# Nanobody variants against a bacterial cellulose binding domain-containing protein

The target was a bacterial cellulose binding domain-containing protein: HMKIELKYKNGRTNVNTDTIYPMFTIVNKGNQKVKLSNIKIRYYYTKEGNASETFWCDYFTKGSSNVIGSFAKLNNDKNNANSYLEISFSDAAGEIGAGESVELSVGFAKNDWSQYNQKNDYSYSSSTTYFSWNKVTLYVSGKLVFGKEP

Starting nanobody, numbered sequentially along the chain: EVQLQASGGGFVQPGGSLRLSCAASGYTSNPLGEGWFRQAPGKEREFVSAIRVVPINKTYYADSVKGRFTISRDNSKNTVYLQMNSLRAEDTATYYCAPNPGGSFNLDESDYDYWGQGTQVTVSS

Predicted structure:
Amino acid sequence: HMKIELKYKNGRTNVNTDTIYPMFTIVNKGNQKVKLSNIKIRYYYTKEGNASETFWCDYFTKGSSNVIGSFAKLNNDKNNANSYLEISFSDAAGEIGAGESVELSVGFAKNDWSQYNQKNDYSYSSSTTYFSWNKVTLYVSGKLVFGKEP
Amino acid sequence: EVQLQASGGGFVQPGGSLRLSCAASGYTSNPLGEGWFRQAPGKEREFVSAIRVVPINKTYYADSVKGRFTISRDNSKNTVYLQMNSLRAEDTATYYCAPNPGGSFNLDESDYDYWGQGTQVTVSS
């Protein structure tokens, strides 16, 4: 029986910002290890303009080079989101053991440094301490196991 | 472990120029940039300038140095430079460089953990 908890905090709370910094803790509360390459996390936001975006990983317990980001558009306007960042992990990232926690800090920006307005982004919260936030989503092998999509 | 070595300080007359260098080694992941801080005797360490390199270079300056100092980075050598022009007596300080801590990038000295050895800049007639 899989039990994974996803906690979130905001690494930059400014409403108008050139960079969005979502930070996460993934806790395997189950009794079996889970491969990180089977996990995906989504952060939902509104992108203005047409500039392409760049993702980076500031820190990951299992090595920042093992963290992959990709950007996607939502087909319809949804609860204050037209885009999401999807975070995934390489095979080299390994596993989260039973009872293990891993920490993940990432950032993204538009390649022209134009600003985001975070105020009404679906996944936005001004919390600077980790909490269980159901407006970010986590998937294991394509199944939603934490959070609520917009 | 990241090692940062600042150099290029010296004695210069007011109006003169110096170029500081900070060579970095030991990055285990792609570097996000570096910052310059300075401290005069008896004063708190203060922000001077910073550069962010992802996604593309962006520079930051304290108001007291805008227009006079220019930060740049050679990404192939992991070396950051501070070109200091139109130097004034109040620029006299020990200058330190520090790695960008990532995350909620902050221009406050309290967010930087490692300062290394500084390089002395003295501006006097």
């Amino acid at each position: 029986h899989m039990k994974i908890e996803l906690k979130y905090k905001n690494g930059r709370t400014n409403v108008n910002t050139d960079t969005i910094y979502p930070m996460f803790t993934i806790v395997n509360k189950g009794n079996q290890k889970v491969k990180l390459s089977n996990i995906k996390i989504r952060y939902y936001y509104t992108k203005e303009g047409n500039a392409s975006e760049t993702f980076w990983c500031d820190y990951f317990t299992k090595g920042s080079s093992n963290v992959i980001g990709s950007f996607a558009k939502l087909n319809n306007d949804k609860n204050n989101a037209n885009s999401y960042l999807e975070i995934s992990f390489s095979d080299a990232a390994g596993e989260i053991g039973a009872g293990e926690s891993v920490e993940l800090s990432v950032g993204f920006a538009k390649n022209d440094w134009s600003q985001y307005n975070q105020k009404n982004d679906y996944s936005y919260s001004s919390s600077t301490t980790y909490f269980s936030w159901n407006k970010v989503t986590l998937y294991v092998s394509g199944k939603l196991v934490f959070g609520k999509e917009p | 472990e990241v090692q940062l070595q600042a150099s290029g300080g010296g004695f210069v007359q007011p109006g003169g120029s110096l170029r500081l260098s900070c060579a970095a080694s030991g990055y285990t992941s792609n570097p996000l940039g570096e910052g310059w801080f300075r401290q005069a005797p008896g004063k708190e360490r203060e922000f001077v300038s910073a550069i962010r390199v992802v996604p593309i270079n962006k520079t930051y300056y304290a108001d007291s140095v805008k227009g006079r100092f220019t930060i740049s980075r050679d990404n192939s050598k992991n070396t950051v430079y501070l070109q200091m022009n139109s130097l004034r007596a109040e620029d006299t300080a020990t200058y330190y460089c520090a790695p960008n801590p990532g995350g909620s990038f902050n221009l406050d000295e309290s967010d930087y953990d490692y300062w290394g050895q500084g390089t002395q800049v003295t501006v006097s007639s």

All structures and outcomes here came from computational prediction, and none was measured in an experiment.

## 1. P55S and F105Q

The variant combining P55S in CDR2 with F105Q in CDR3 was predicted to bind worse than the starting nanobody. Both changes replaced hydrophobic side chains with polar ones, but neither sequence could be placed reliably on the target, so no contacts explained the difference. The start remained the working design.

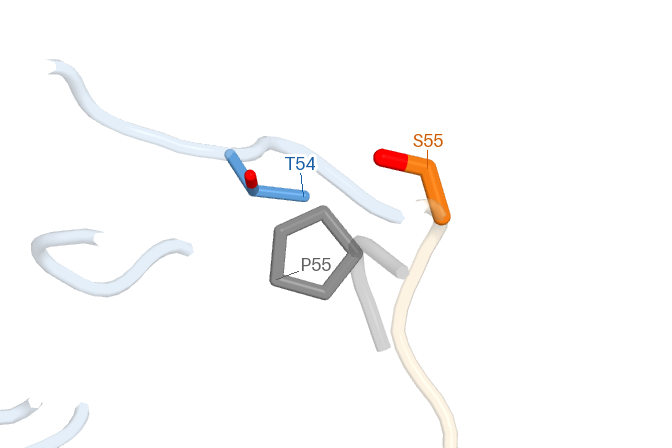
P55S near target T54, with the old binder laid onto the new pose, the old side chain in gray, the new one in orange and target residues in blue. Each close-up shows one of several predicted models, with close polar atoms joined by dashes; the text goes by what most predictions agree on, which may be fewer bonds.

## 2. G102R and N106S

Making G102R and N106S together in CDR3 was expected to enhance affinity greatly. A well-defined complex appeared, in which R102 lay against target D58 and formed a salt bridge with it, while S106 made no consistent contact. Pairing a positive side chain with that acidic strand residue was the likelier cause, although the changes were not tested separately. Both entered the working design.

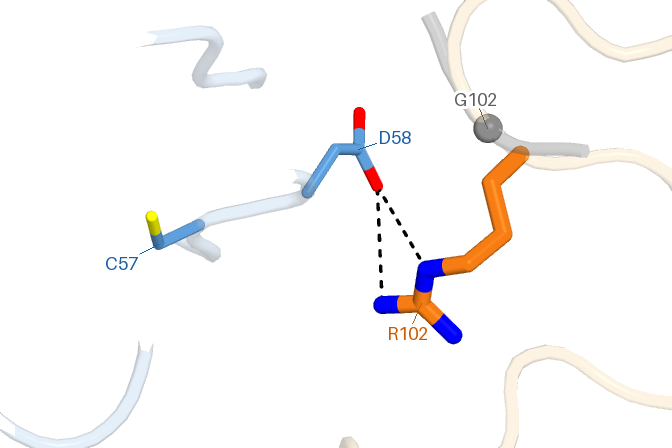
G102R beside target C57 and D58.

## 3. V54Y and I56H

With V54Y and I56H in CDR2, the nanobody was predicted to bind far worse. V54 had rested against target W56, and I56 had lain against target W113 while hydrogen bonding to it through the backbone. The variant had no dependable placement, perhaps because rings fitted poorly where compact, branched side chains had met the tryptophans. It was discarded.

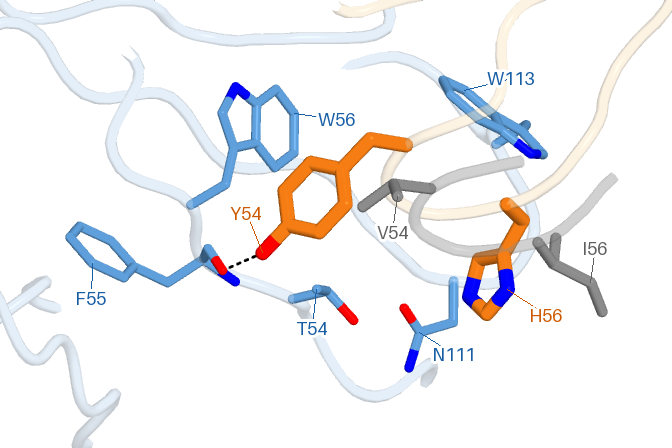
V54Y and I56H with target T54, F55, W56, N111 and W113.

## 4. V54S and F105K

V54S paired with F105K was expected to reduce affinity sharply, and was dropped. The model no longer settled on a binding position. Serine offered less nonpolar surface for target W56 than valine had. F105 had bonded to target R12 through its backbone, which lysine could also do in principle, so the effect of that change was harder to judge.

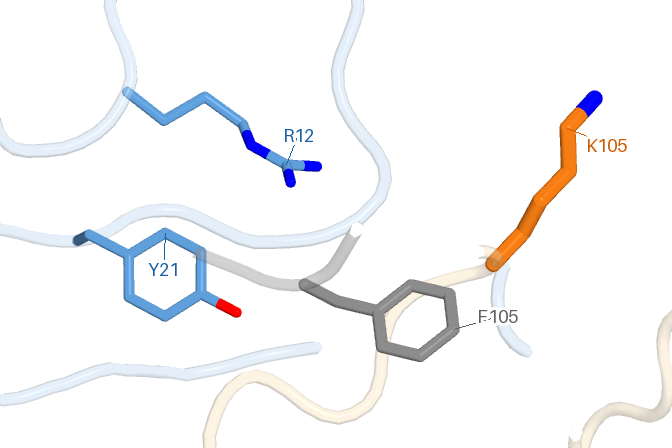
F105K near target R12 and Y21, with the variant laid onto the earlier design's pose.

## 5. S29T and V54D

The variant carrying S29T in CDR1 and V54D was predicted to bind much worse. S29 had hydrogen bonded to target S64, and V54 had covered part of target W56. Threonine kept a hydroxyl, so placing a carboxylate against the tryptophan seemed the more disruptive step, but the complex was too uncertain to confirm this. Neither change was kept.

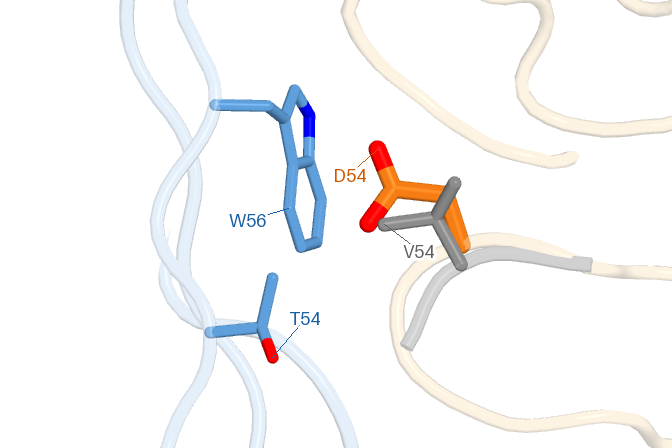
V54D near target T54 and W56, with the variant laid onto the earlier design's pose.

## 6. P101T and S104G

A large reduction in affinity was expected from P101T and S104G in CDR3. P101 had made no lasting target contact, whereas S104 had hydrogen bonded to target R12 and sat against target Y21. Losing proline and adding glycine together may have loosened the loop too much. No reliable complex emerged, and the working design stood.

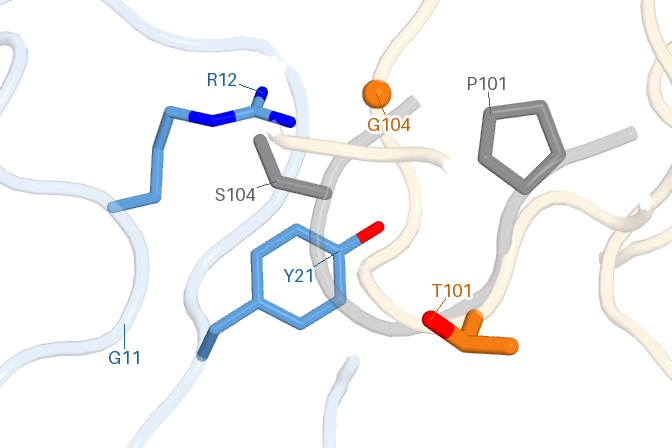
S104G and P101T with target G11, R12 and Y21.

## 7. S104L and F105Y

S104L with F105Y was also predicted to bind far worse, and was set aside. Serine had fitted beside target Y21 and bonded to target R12, with the F105 backbone also reaching R12. Leucine may have crowded this spot, while tyrosine added only a hydroxyl, though the variant's placement was too doubtful to show either effect.

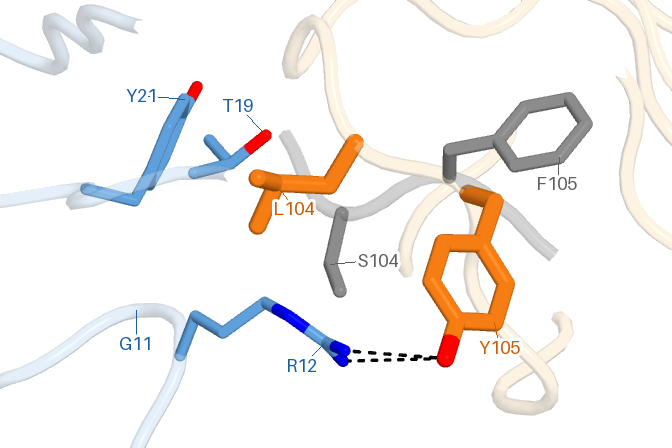
S104L and F105Y with target G11, R12, T19 and Y21.

## 8. I56T and D111E

Combining I56T in CDR2 with D111E in CDR3 was expected to enhance affinity. T56 kept the backbone hydrogen bond that isoleucine had made to target W113, and traded nonpolar contact for new hydrogen bonds to W113 and the backbone of target N111. The binder's F105 backbone now bonded to target Y21.

Binder position 111 made no stable contact before or after, so the likelier benefit came from threonine, which added a hydroxyl to a similarly branched shape. Both changes were carried forward.

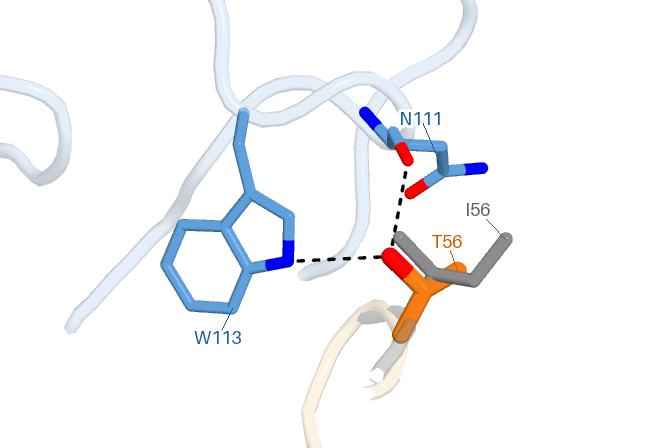
I56T beside target N111 and W113.

## 9. V54I and F105R

The V54I and F105R variant was predicted to bind worse than the updated working design. I54 still met target W56, but R105 lost the backbone bond to target Y21 and found no regular partner. Binder S104 gained a bond to the backbone of target G11, while binder R52 came close to target R12, a potentially repulsive pairing. These mixed shifts singled out neither change, and the pair was dropped.

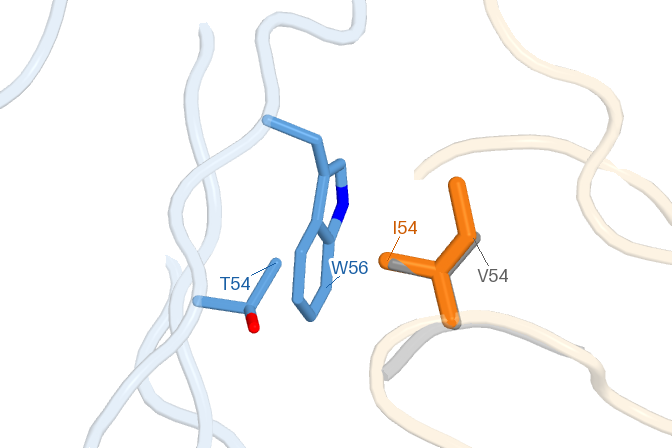
V54I beside target T54 and W56.

## 10. L32K and F105R

L32K in CDR1 together with F105R was expected to reduce affinity substantially. L32 had only grazed target W56 and D58, whereas K32 lay against W56. R105 gave up the bond to target Y21 and pressed against the similarly charged target R12, which binder R52 also approached. The binder's G103 backbone lost its bond to target D58. Crowded positive charge and a displaced CDR3 plausibly contributed, and the variant was not kept.

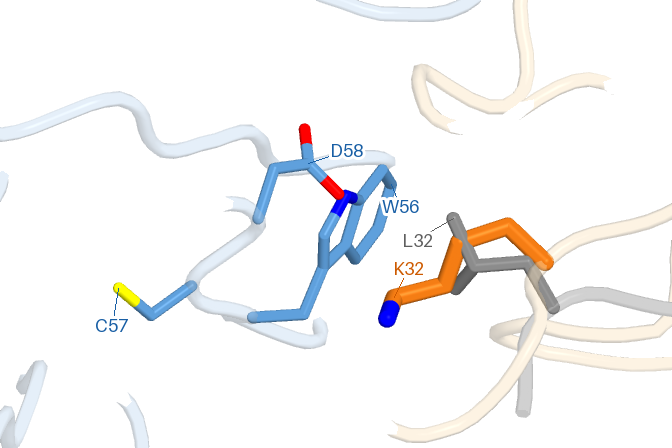
L32K with target W56, C57 and D58.

## 11. T28P and R52E

With T28P in CDR1 and R52E in CDR2, the binder was predicted to bind much worse and lost its defined position. T28 had made no persistent contact. R52 had formed a salt bridge with target D18, hydrogen bonded to target T19 and Y21, and leaned on target W113. Reversing its charge next to an aspartate was the obvious suspect, though proline could also have distorted CDR1. Both were discarded.

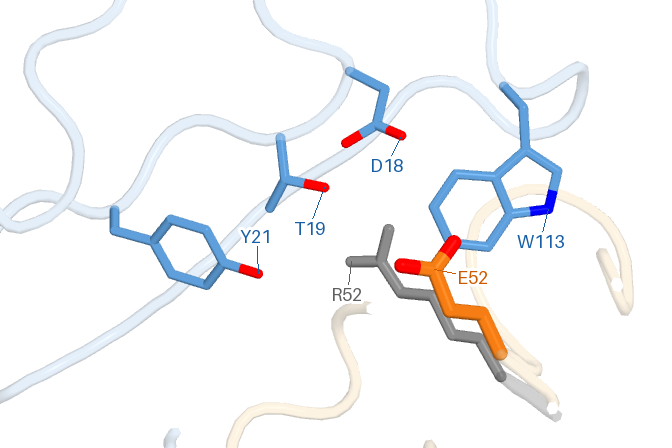
R52E near target D18, T19, Y21 and W113, with the variant laid onto the earlier design's pose.

## 12. K58L and G103A

K58L in CDR2 plus G103A in CDR3 was expected to reduce affinity severely, and was not retained. K58 had paired its charge with target D18 while resting on target W113, and leucine could not supply that salt bridge. The G103 backbone had bonded to target Y21 and D58, where even an added methyl might have interfered. No trustworthy complex was available to separate these possibilities.

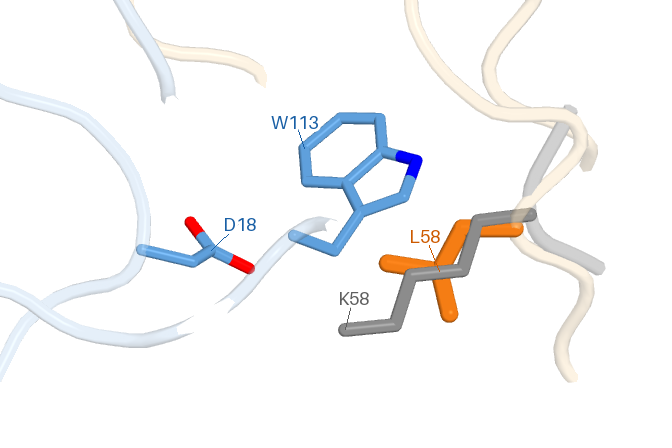
K58L near target D18 and W113, with the variant laid onto the earlier design's pose.

## 13. S104G and F105R

Together, S104G and F105R in CDR3 were predicted to bind better, and joined the working design. G104 exchanged serine's contact with target Y21 for a backbone hydrogen bond to target R12. R105 lost the bond to Y21 and only brushed R12. Binder T56 settled against target N111, although binder R52 lost its links to target D18 and T19.

Each change had appeared earlier in losing variants with other partners. Glycine may have let the loop accommodate arginine here, but neither change could be credited alone.

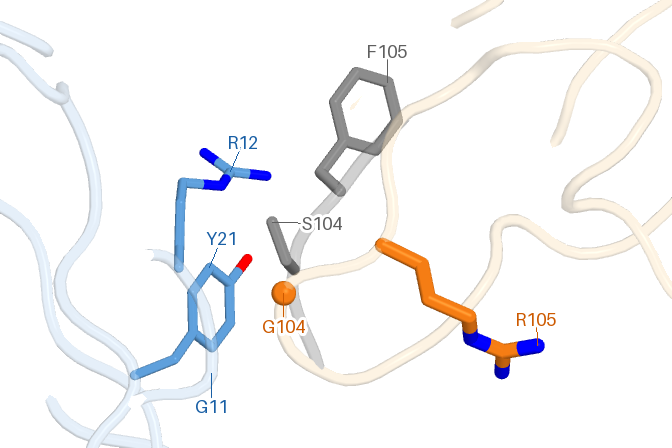
S104G and F105R with target G11, R12 and Y21.

## 14. V54T and G104Y

A steep reduction in affinity was expected for V54T with G104Y. T54 stayed against target W56, while Y104 replaced the backbone bond to target R12 with side-chain packing. Binder R52 regained target D18 and T19, and R102 reached target Y21. However, the binder's S29, T56 and G103 lost their respective contacts with target S64, N111 and D58. The bulky ring may have shifted the whole interface, and the working design stayed unchanged.

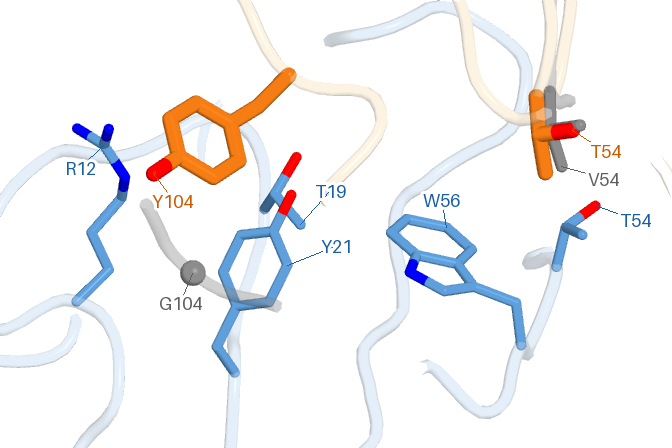
G104Y and V54T with target R12, T19, Y21, T54 and W56, with the old binder laid onto the new pose.

## 15. S29V and G103Y

The S29V and G103Y variant was predicted to bind far worse. Lacking a hydroxyl, V29 lost the hydrogen bond to target S64 and only skimmed S64 and D58. Y103 reached target M23 and S105 but gave up glycine's backbone bonds to target Y21 and D58. That packing, plus a restored bond from binder R52 to target T19, apparently could not compensate. Neither change was adopted.

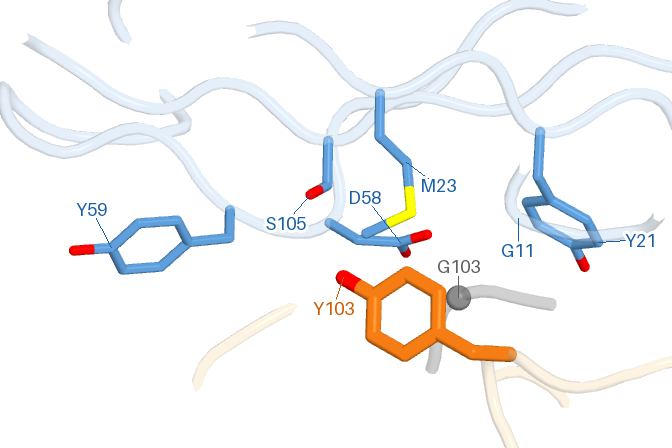
G103Y with target G11, Y21, M23, D58, Y59 and S105.

## 16. R102H and G104A

R102H with G104A was expected to reduce affinity greatly, and was left behind. H102 touched target D58 and Y21 and hydrogen bonded to Y21, but this shorter, mostly neutral side chain made no salt bridge. A104 lost the bond to target R12, and binder G103 lost its bond to D58. A new salt bridge from binder E111 to target R12 seemingly did not offset the weaker hold on D58.

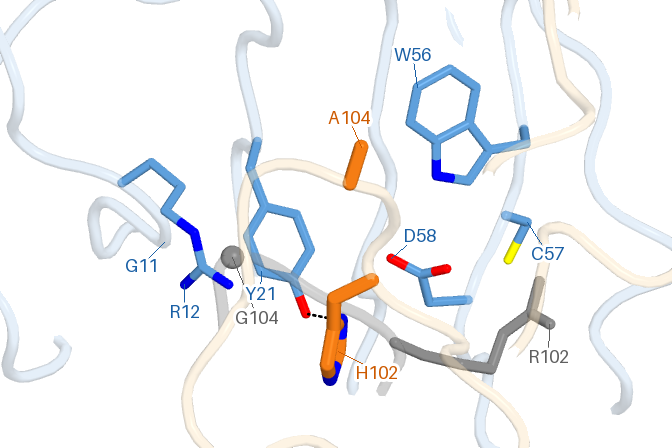
R102H and G104A with target G11, R12, Y21, W56, C57 and D58.

## 17. L32F and G103L

With L32F and G103L, the nanobody was predicted to bind much worse, so the pair was dropped. F32 lay against target W56 as leucine had. L103 made only glancing contact with target G11, Y21 and D58 in place of glycine's backbone bonds, and binder S29 lost its bond to target S64. As with alanine and tyrosine at 103, a side chain probably obstructed the backbone's close approach.

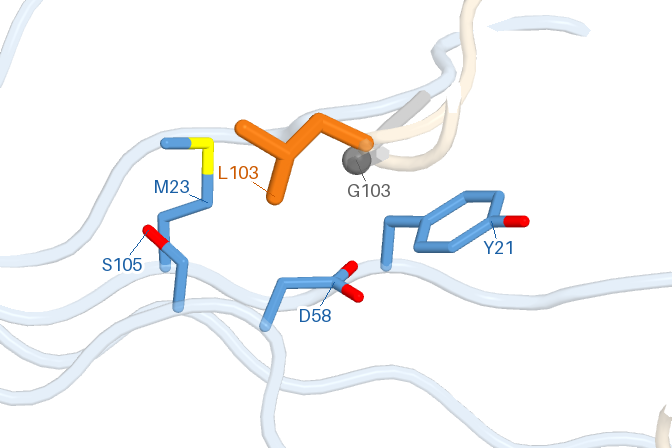
G103L with target Y21, M23, D58 and S105.

## What the target wants from a binder

The best design was variant 13, carrying I56T, G102R, S104G, F105R, N106S and D111E. It had a confidently modelled interface and was predicted to bind far better than the start.

Final sequence: EVQLQASGGGFVQPGGSLRLSCAASGYTSNPLGEGWFRQAPGKEREFVSAIRVVPTNKTYYADSVKGRFTISRDNSKNTVYLQMNSLRAEDTATYYCAPNPRGGRSLDESEYDYWGQGTQVTVSS

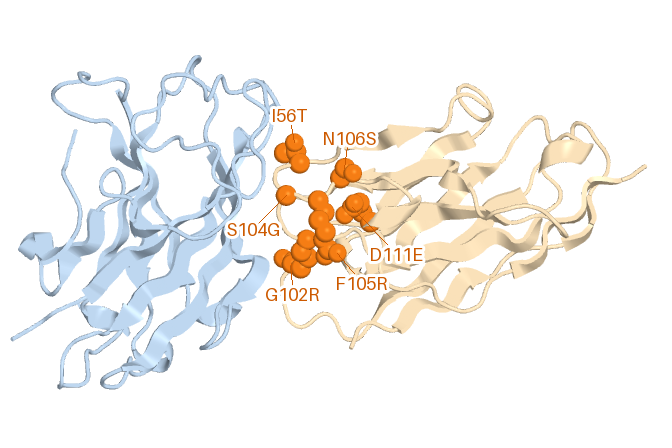
The whole final complex, with the target in pale blue, the binder in pale orange and side chains differing from the start as orange spheres.

Since changes always came in pairs, preferences at single positions remained inferences. In CDR3, the predictions favored arginine at 102 to pair with target D58, followed by glycines at 103 and 104, whose backbones bonded to target Y21, D58 and R12. R105 helped only in combination with G104, and S106 and E111 had no clear interface role.

In CDR2, they favored compact nonpolar V54 against target W56, with P55 nestled among target T54, A109, N111 and W113. Threonine at 56 supplied hydrogen bonds to target N111 and W113. The binder's long, basic R52 and K58 flanked W113, with R52 bonding to target Y21 and K58 pairing with target D18. In CDR1, the hydroxyl of S29 reached target S64, and L32 added nonpolar contact with target W56.

The predictions argued against any side chain at binder position 103, bulk at 104, polar or larger replacements for V54, and removing the positive charge at 52, 58 or 102. Extra positive charge near target R12 called for caution, although the best design tolerated some.